The target is a VapC family toxin from a bacterial type II toxin-antitoxin system.

Target sequence: MEYLVDTNLLFDYYRGNQSAKNYFDMLKEGKVKFSISVITESEIWYGIKDDAELLYWLALIDQVECINVDSKIARKAGDIFKKYGHYMGKTKKNDYRFMGDAFIAATAHVCDLKLLTANIKHFKQLESRDIIDCEAYSPDD

Starting nanobody, numbered sequentially along its chain: QVQLVESGGGLVQPGRSLRLSCAASGYLSNFPFVAWYRQAPGKQRELVASIIFGVIINYADSVKGRFTISRDNGKNTVYLQMNSLKPEDTAVYYCNVGGREYWGQGTQVTVSS

Co-folded model of the target and the binder:
Amino acid sequence: MEYLVDTNLLFDYYRGNQSAKNYFDMLKEGKVKFSISVITESEIWYGIKDDAELLYWLALIDQVECINVDSKIARKAGDIFKKYGHYMGKTKKNDYRFMGDAFIAATAHVCDLKLLTANIKHFKQLESRDIIDCEAYSPDD
Amino acid sequence: QVQLVESGGGLVQPGRSLRLSCAASGYLSNFPFVAWYRQAPGKQRELVASIIFGVIINYADSVKGRFTISRDNGKNTVYLQMNSLKPEDTAVYYCNVGGREYWGQGTQVTVSS
Repeated sequence: MEYLVDTNLLFDYYRGNQSAKNYFDMLKEGKVKFSISVITESEIWYGIKDDAELLYWLALIDQVECINVDSKIARKAGDIFKKYGHYMGKTKKNDYRFMGDAFIAATAHVCDLKLLTANIKHFKQLESRDIIDCEAYSPDD
Repeated sequence: QVQLVESGGGLVQPGRSLRLSCAASGYLSNFPFVAWYRQAPGKQRELVASIIFGVIINYADSVKGRFTISRDNGKNTVYLQMNSLKPEDTAVYYCNVGGREYWGQGTQVTVSS
């Protein structure tokens, strides 16, 4: 199984969440592969608070594939956000606060990856329209 | 929900050794990051040693070759073996898991003649 993983799974693993640990155990055993979007990588870097977190994230990112945003993904993200942005938290025409979720969904769609997320509700309408496949994990142990 | 209790600190002479222990009330195997930090008076808390994913070990340059971090998941304990202690190692030492999520109370290490 090839997953596109979100920032929350990576952070939940760091915090010792058992559900996240179970997915990373499968990664270590070679049963699954993880990819992240460059959007997710950017969110990680924004949130780094000290050198210990930096060391951890550098080590973690070496174990996953990072998927760049090319023109195909960018066009798809724009289309998704235009048509379905309100399911992702968009409240006004020029509200771009959740555009990152559209890029993540577009990456999952274009690369044929299953989105692994704690927040399935934001992506439910995209899954019901066969735009992406999603799998939920519990953010609480 | 994880409680950490450090022990093993004390007053020692330069060149001597101490072994710090950090007992956890939860499962250390759930945490991909465990670490020891220290804070000297008037200074910022600094990373001393860490274990990432159970296998990647890092040390501050000032302690390389003298300090050894280890963990025993069966005993839910993290250790810091401190050899060839110097006055500059004087600090409160803190155990940490889950980044900044769970900290112990600290144990004082004082190295002086």

Every structure and binding outcome here is a computational prediction, not a measurement.

## Step 1: G99Y

Q: The binder's G99, in CDR3, only grazes target Y14. Does the G99Y variant retain less affinity than the starting design, our first reference?

A: No, it is predicted to hold far more, and it becomes the reference. Y99 lies against target F11, Y14 and R15 and forms a backbone-to-backbone hydrogen bond with Y14, while binder E101 now reaches R15. The ring probably covers surface that glycine left bare.

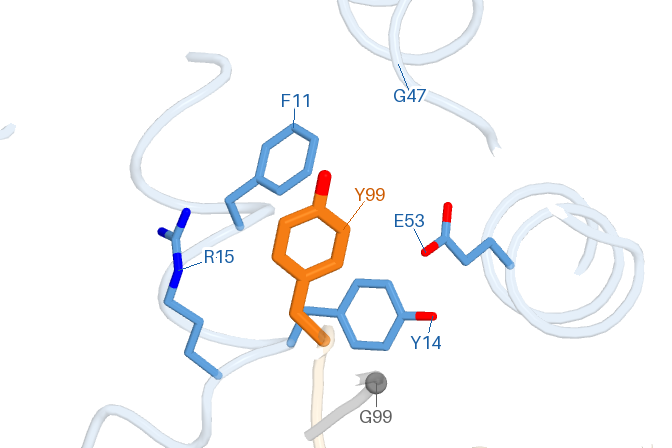
G99Y near target F11, Y14 and R15, with the old side chain gray, the new one orange and target residues blue. Dashes in these pictures mark polar contacts in a single prediction; the discussion ignores those that don't recur across predictions.

## Step 2: N30I

Q: In CDR1, binder N30 rests against target G16 and K21 and hydrogen-bonds to Q18 and the G16 backbone. Could N30I weaken the interaction?

A: Yes, a large loss is predicted, so N30 stays. The variant has no reliable modelled placement. Isoleucine's side chain cannot form hydrogen bonds, which likely matters at this polar spot.

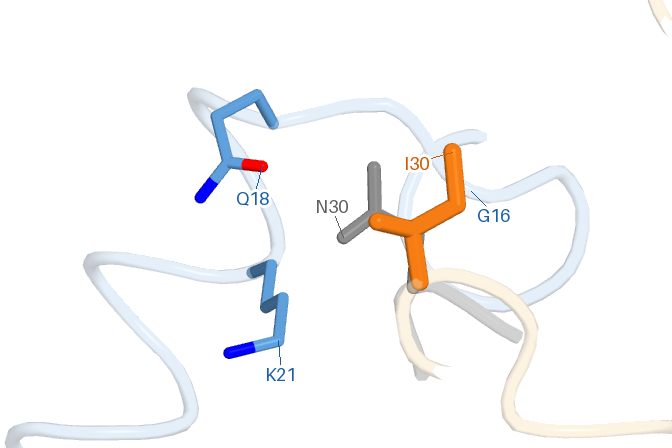
N30I beside target G16, Q18 and K21.

## Step 3: Y99F

Q: Binder Y99 contacts target F11, Y14 and R15. Is Y99F, which removes its hydroxyl, worth making?

A: Not for binding; little change is expected, and Y99 is kept. F99 meets target Y14, A52, E53 and Y56 instead, without the backbone hydrogen bond. Binder F33 loses target Y14, and binder L47 loses target A52. The gains and losses may cancel, and the hydroxyl seems dispensable.

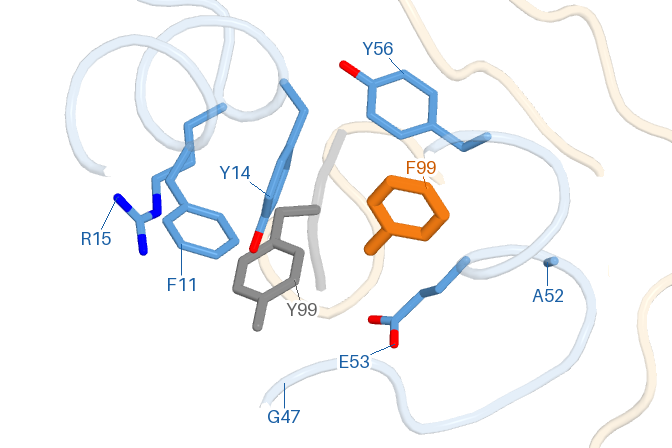
Y99F among target F11, Y14, R15, A52, E53 and Y56.

## Step 4: I52T

Q: Binder I52, in CDR2, sits against target L55 and Y56. Does the I52T variant retain less affinity than the reference?

A: Yes, far less is predicted, and I52 remains. No dependable binding geometry emerges. Threonine is also branched but is smaller and polar, so it probably covers this hydrophobic stretch of helix poorly.

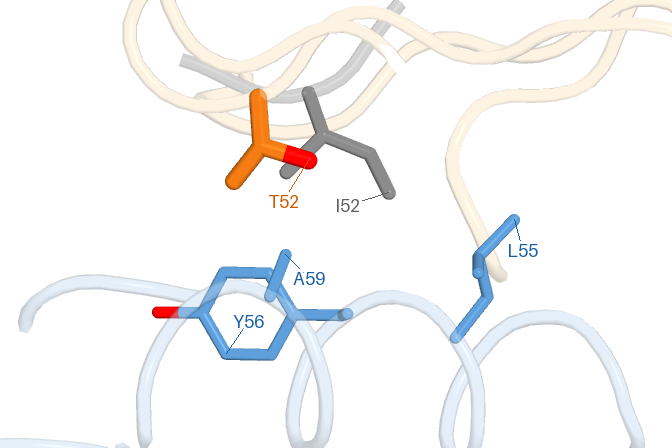
I52T next to target L55, Y56 and A59.

## Step 5: N30Q

Q: Binder N30 hydrogen-bonds to target G16 and Q18 and also touches K21. Could N30Q, with the same amide on a longer arm, weaken the interaction?

A: Yes, it likely weakens it greatly, and the swap is dropped. Q30 keeps the bond to the G16 backbone but loses the Q18 bond and the close fit against G16 and K21. Together with N30I, this suggests the site needs both an amide and asparagine's short reach.

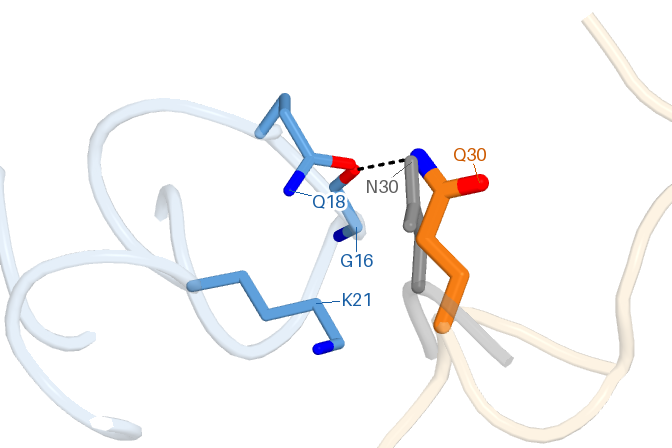
N30Q beside target G16, Q18 and K21.

## Step 6: N58V

Q: Binder N58, in CDR2, leans on target L55. Is N58V worth making?

A: Probably not; binding is predicted to fall, so N58 stays. V58 makes only glancing contact with L55. A hydrophobic residue might seem a natural partner for leucine, but valine may be too short to reach it well.

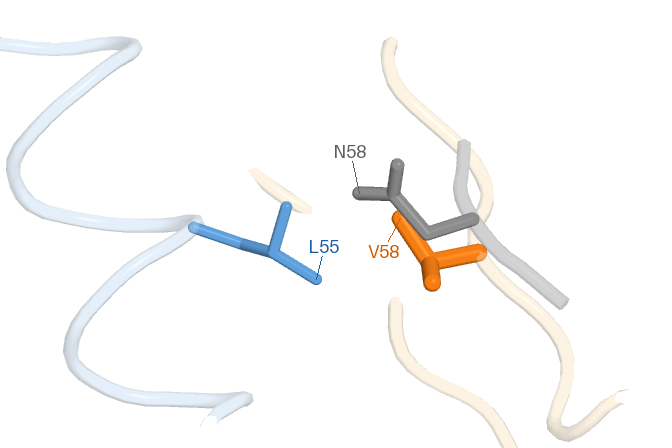
N58V near target L55.

## Step 7: S29N

Q: Binder S29, in CDR1, just brushes target K21. Does the S29N variant retain less affinity than the reference?

A: Yes, it is predicted to retain far less, and S29 is kept. The variant cannot be placed on the target with confidence. Serine's faint contact does not explain so large a loss, though asparagine might disturb the loop that presents N30.

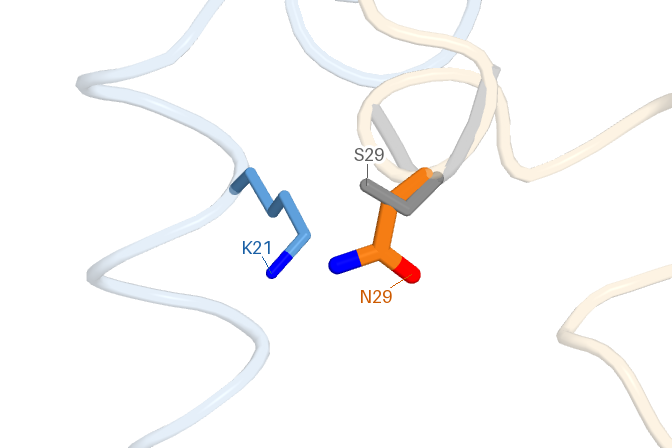
S29N near target K21.

## Step 8: F53L

Q: Binder F53, in CDR2, touches target Y13, Y56, A59, L60 and Q63. Could F53L weaken the interaction?

A: Unlikely; it should strengthen it, and L53 joins Y99 in the reference. Leucine keeps Y13, A59 and L60 but gives up Y56 and Q63. Those contacts alone do not explain the gain. Perhaps a smaller, nonaromatic side chain settles more easily against the helix.

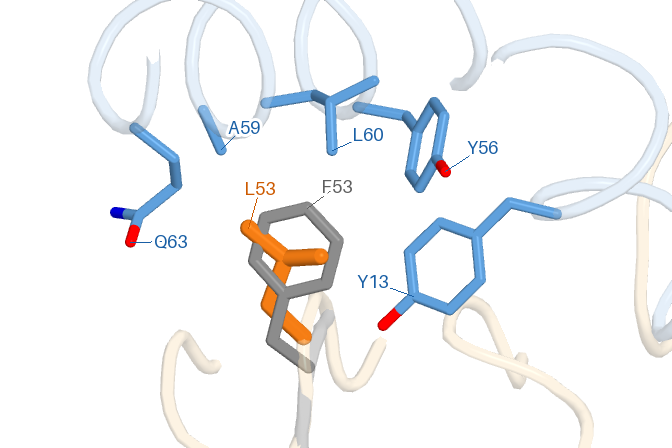
F53L among target Y13, Y56, A59, L60 and Q63.

## Step 9: N30I with L53

Q: With L53 in place, binder N30 still contacts target G16, Q18 and K21. Is N30I worth making in this background?

A: Probably not; predicted binding falls sharply, and N30 remains. Again the model finds no convincing complex. The change in CDR2 apparently cannot make up for the missing hydrogen bonds in CDR1.

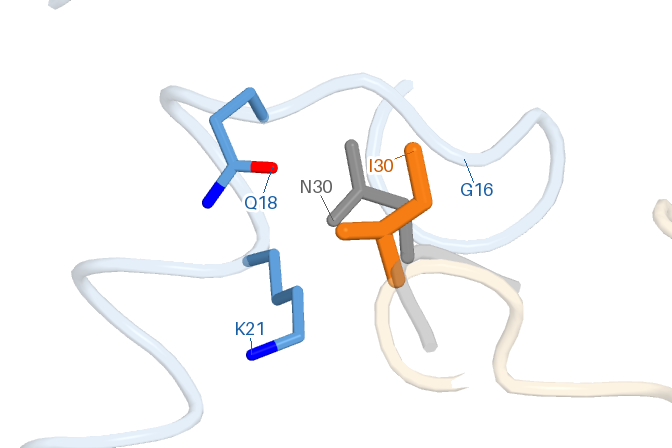
N30I with target G16, Q18 and K21.

## Step 10: P32L

Q: Binder P32, in CDR1, nestles against target Y13, Y14 and Y56. Does the P32L variant retain less affinity than the reference?

A: Yes, much less is expected, so P32 stays. How the variant would sit is uncertain. Proline's compact ring stacks well on aromatic rings and restrains the backbone, and leucine probably sacrifices both advantages.

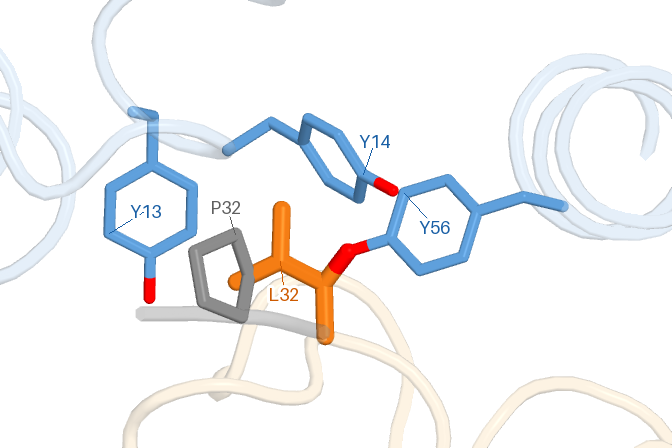
P32L among target Y13, Y14 and Y56.

## Step 11: F31E

Q: Binder F31, in CDR1, lies over target R15 and G16. Could F31E weaken the interaction?

A: Yes, a steep drop is predicted, and F31 is retained. No trustworthy arrangement is found. Glutamate could in principle pair with arginine, but the broad, flat surface of phenylalanine seems to matter more here than complementary charge.

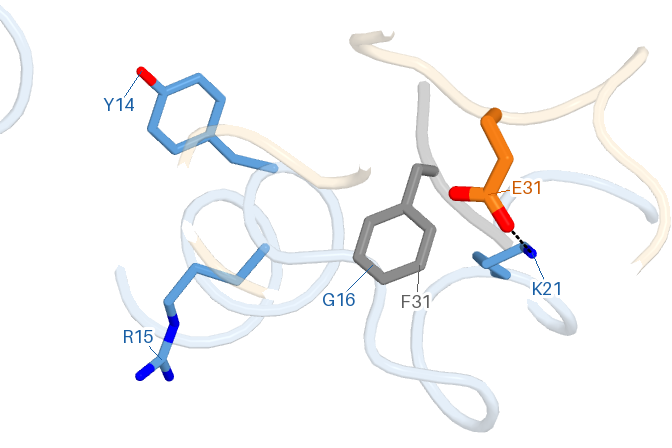
F31E near target Y14, R15, G16 and K21.

## Step 12: Y99L

Q: Binder Y99 contacts target F11, Y14 and R15, with a backbone hydrogen bond to Y14. Is Y99L worth making?

A: Probably, yes. A gain in binding is predicted, and the reference now carries L53 and L99. Leucine meets target Y14, E53 and Y56, the backbone bond disappears, and binder F33 loses target Y14.

The position seems to need hydrophobic bulk near Y14 but no ring. F99 reached similar target residues without a predicted gain, so leucine's shape may fit better, although F99 was tried before L53 was present.

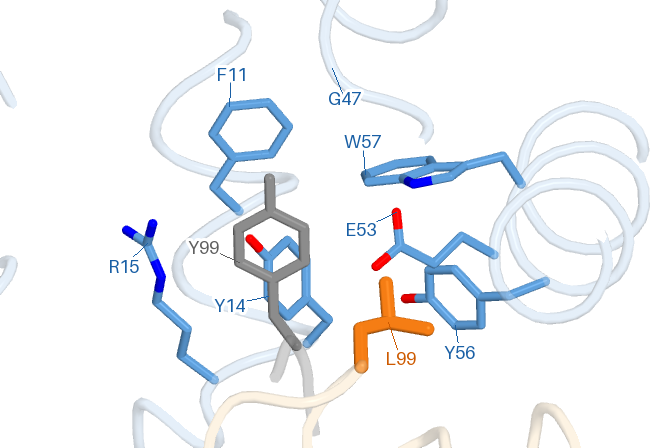
Y99L among target F11, Y14, R15, E53 and Y56.

## Step 13: G98L

Q: Binder G98, in CDR3, makes only faint contact with target Y14. Does the G98L variant retain less affinity than the reference?

A: Yes, far less is predicted, so G98 stays. L98 reaches target Y14, A52, E53 and Y56, but binder L99 loses E53 and Y56, and binder E101 no longer lies against target R15. The new leucine appears to displace its neighbor and rearrange the loop.

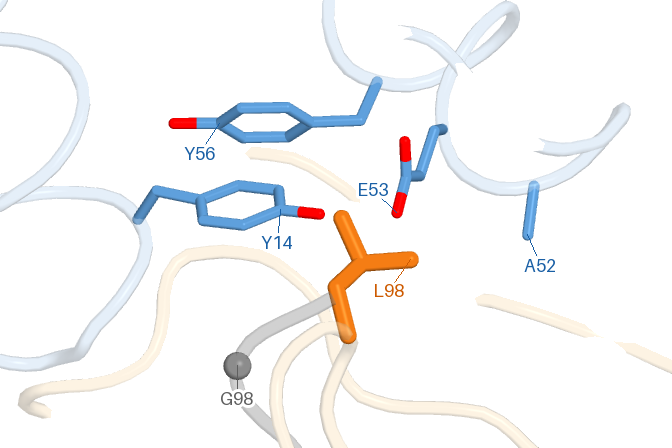
G98L near target Y14, A52, E53 and Y56.

## Step 14: E101D

Q: In the reference, CDR3 residue E101 lies against target R15 and forms a salt bridge with it. Could E101D weaken the interaction?

A: Yes, it likely weakens it severely, and E101 is kept. The variant yields no credible bound structure. Aspartate preserves the charge but is one carbon shorter, so it may be unable to lie along R15.

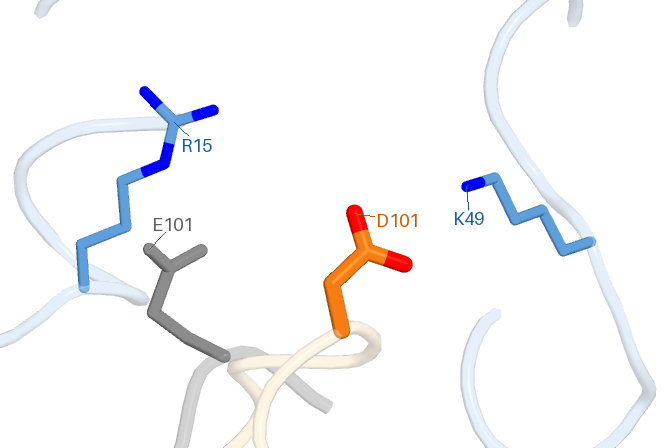
E101D overlaid on the reference's pose, near target R15 and K49.

## Step 15: E101L

Q: Binder E101 meets target R15 through both close contact and charge pairing. Is E101L worth making?

A: Not for binding; about the same strength is expected, and the reference is unchanged. L101 cannot form the salt bridge, but it touches R15 and adds target Y14. Nonpolar contact apparently can replace the charge pair. With E101D, this suggests that covering R15 matters more than carrying a negative charge.

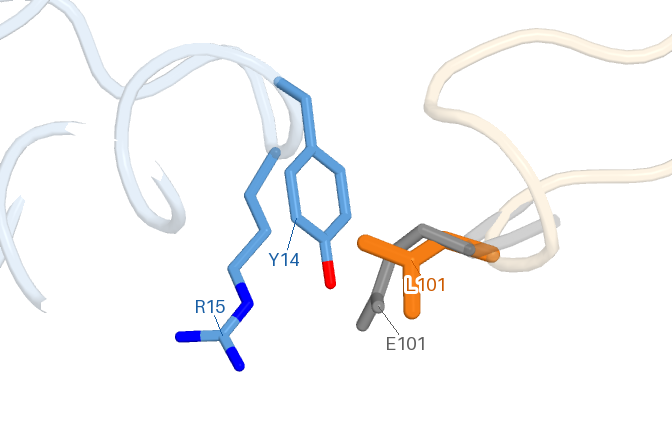
E101L beside target Y14 and R15.

## Step 16: G98M

Q: Binder G98 sits at the edge of target Y14. Does the G98M variant, with a long, flexible side chain, retain less affinity than the reference?

A: Yes, a large loss is predicted, and the swap is discarded. M98 contacts target Y14 and E53, and binder L53 regains target Y13, a contact the reference had since lost. However, binder E101 loses both its close contact and its salt bridge with target R15. Even a flexible side chain seems to upset CDR3.

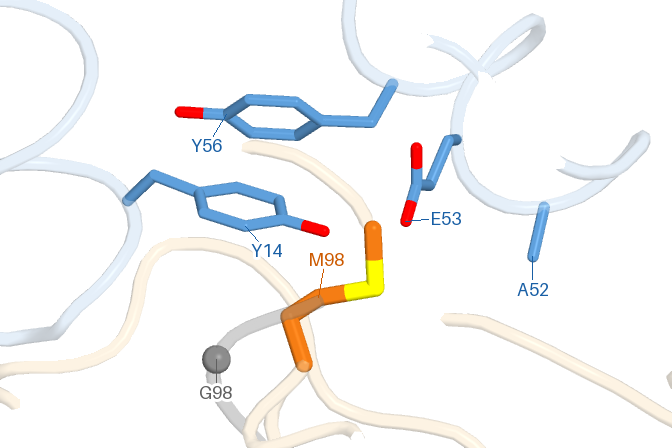
G98M near target Y14, A52, E53 and Y56.

## Step 17: G98S

Q: Binder G98 scarcely meets target Y14. Could G98S, which adds only a small polar side chain, weaken the interaction?

A: Yes, it should weaken it greatly, so G98 remains. S98 skims target Y14 and R15, and binder L53 picks up target Y13, but binder E101 again stops lying against R15. Since serine, leucine and methionine all have this effect on E101, the loop may need a backbone shape or tight clearance that only glycine allows.

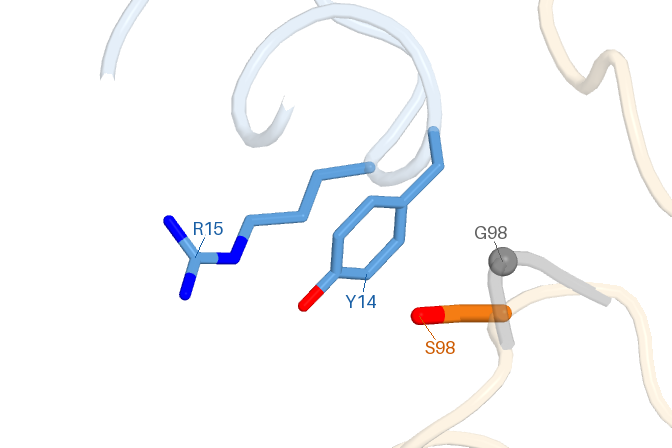
G98S beside target Y14 and R15.

## The resulting design

The best design overall is the reference from step 12, carrying F53L and G99L, the latter reached by way of tyrosine. It is predicted to bind far better than the start, and its interface is modelled with confidence.

Final sequence: QVQLVESGGGLVQPGRSLRLSCAASGYLSNFPFVAWYRQAPGKQRELVASIILGVIINYADSVKGRFTISRDNGKNTVYLQMNSLKPEDTAVYYCNVGLREYWGQGTQVTVSS

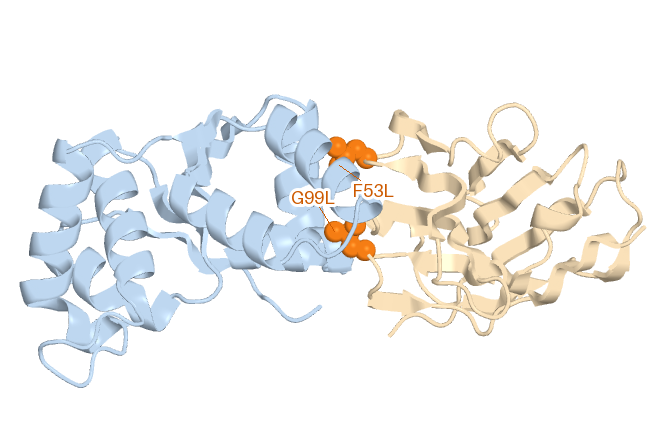
The final complex, with the target pale blue, the binder pale orange and the side chains that differ from the start as orange spheres.

## What this target wants

The predictions favor hydrophobic cover over the target's helical surface around Y13, Y14, L55, Y56, A59 and L60. On the binder, that means proline at 32 among the tyrosines, isoleucine at 52 against L55 and Y56, and leucine at 53 against A59 and L60. Leucine is also favored at 99, against Y14, E53 and Y56. Binder F33 and framework L47 add contact around target A52, though neither was varied.

At the polar edge, the predictions favor binder N30 for its hydrogen bonds to target G16 and Q18. Target R15 is best covered by binder F31 together with glutamate or leucine at 101.

They argue against adding a side chain at binder G98, lengthening N30 or making it nonpolar, shortening E101 to aspartate, and putting polar or charged residues at 31 or 52. Binder S29, P32 and N58 are also best left alone, judging from the one swap tried at each.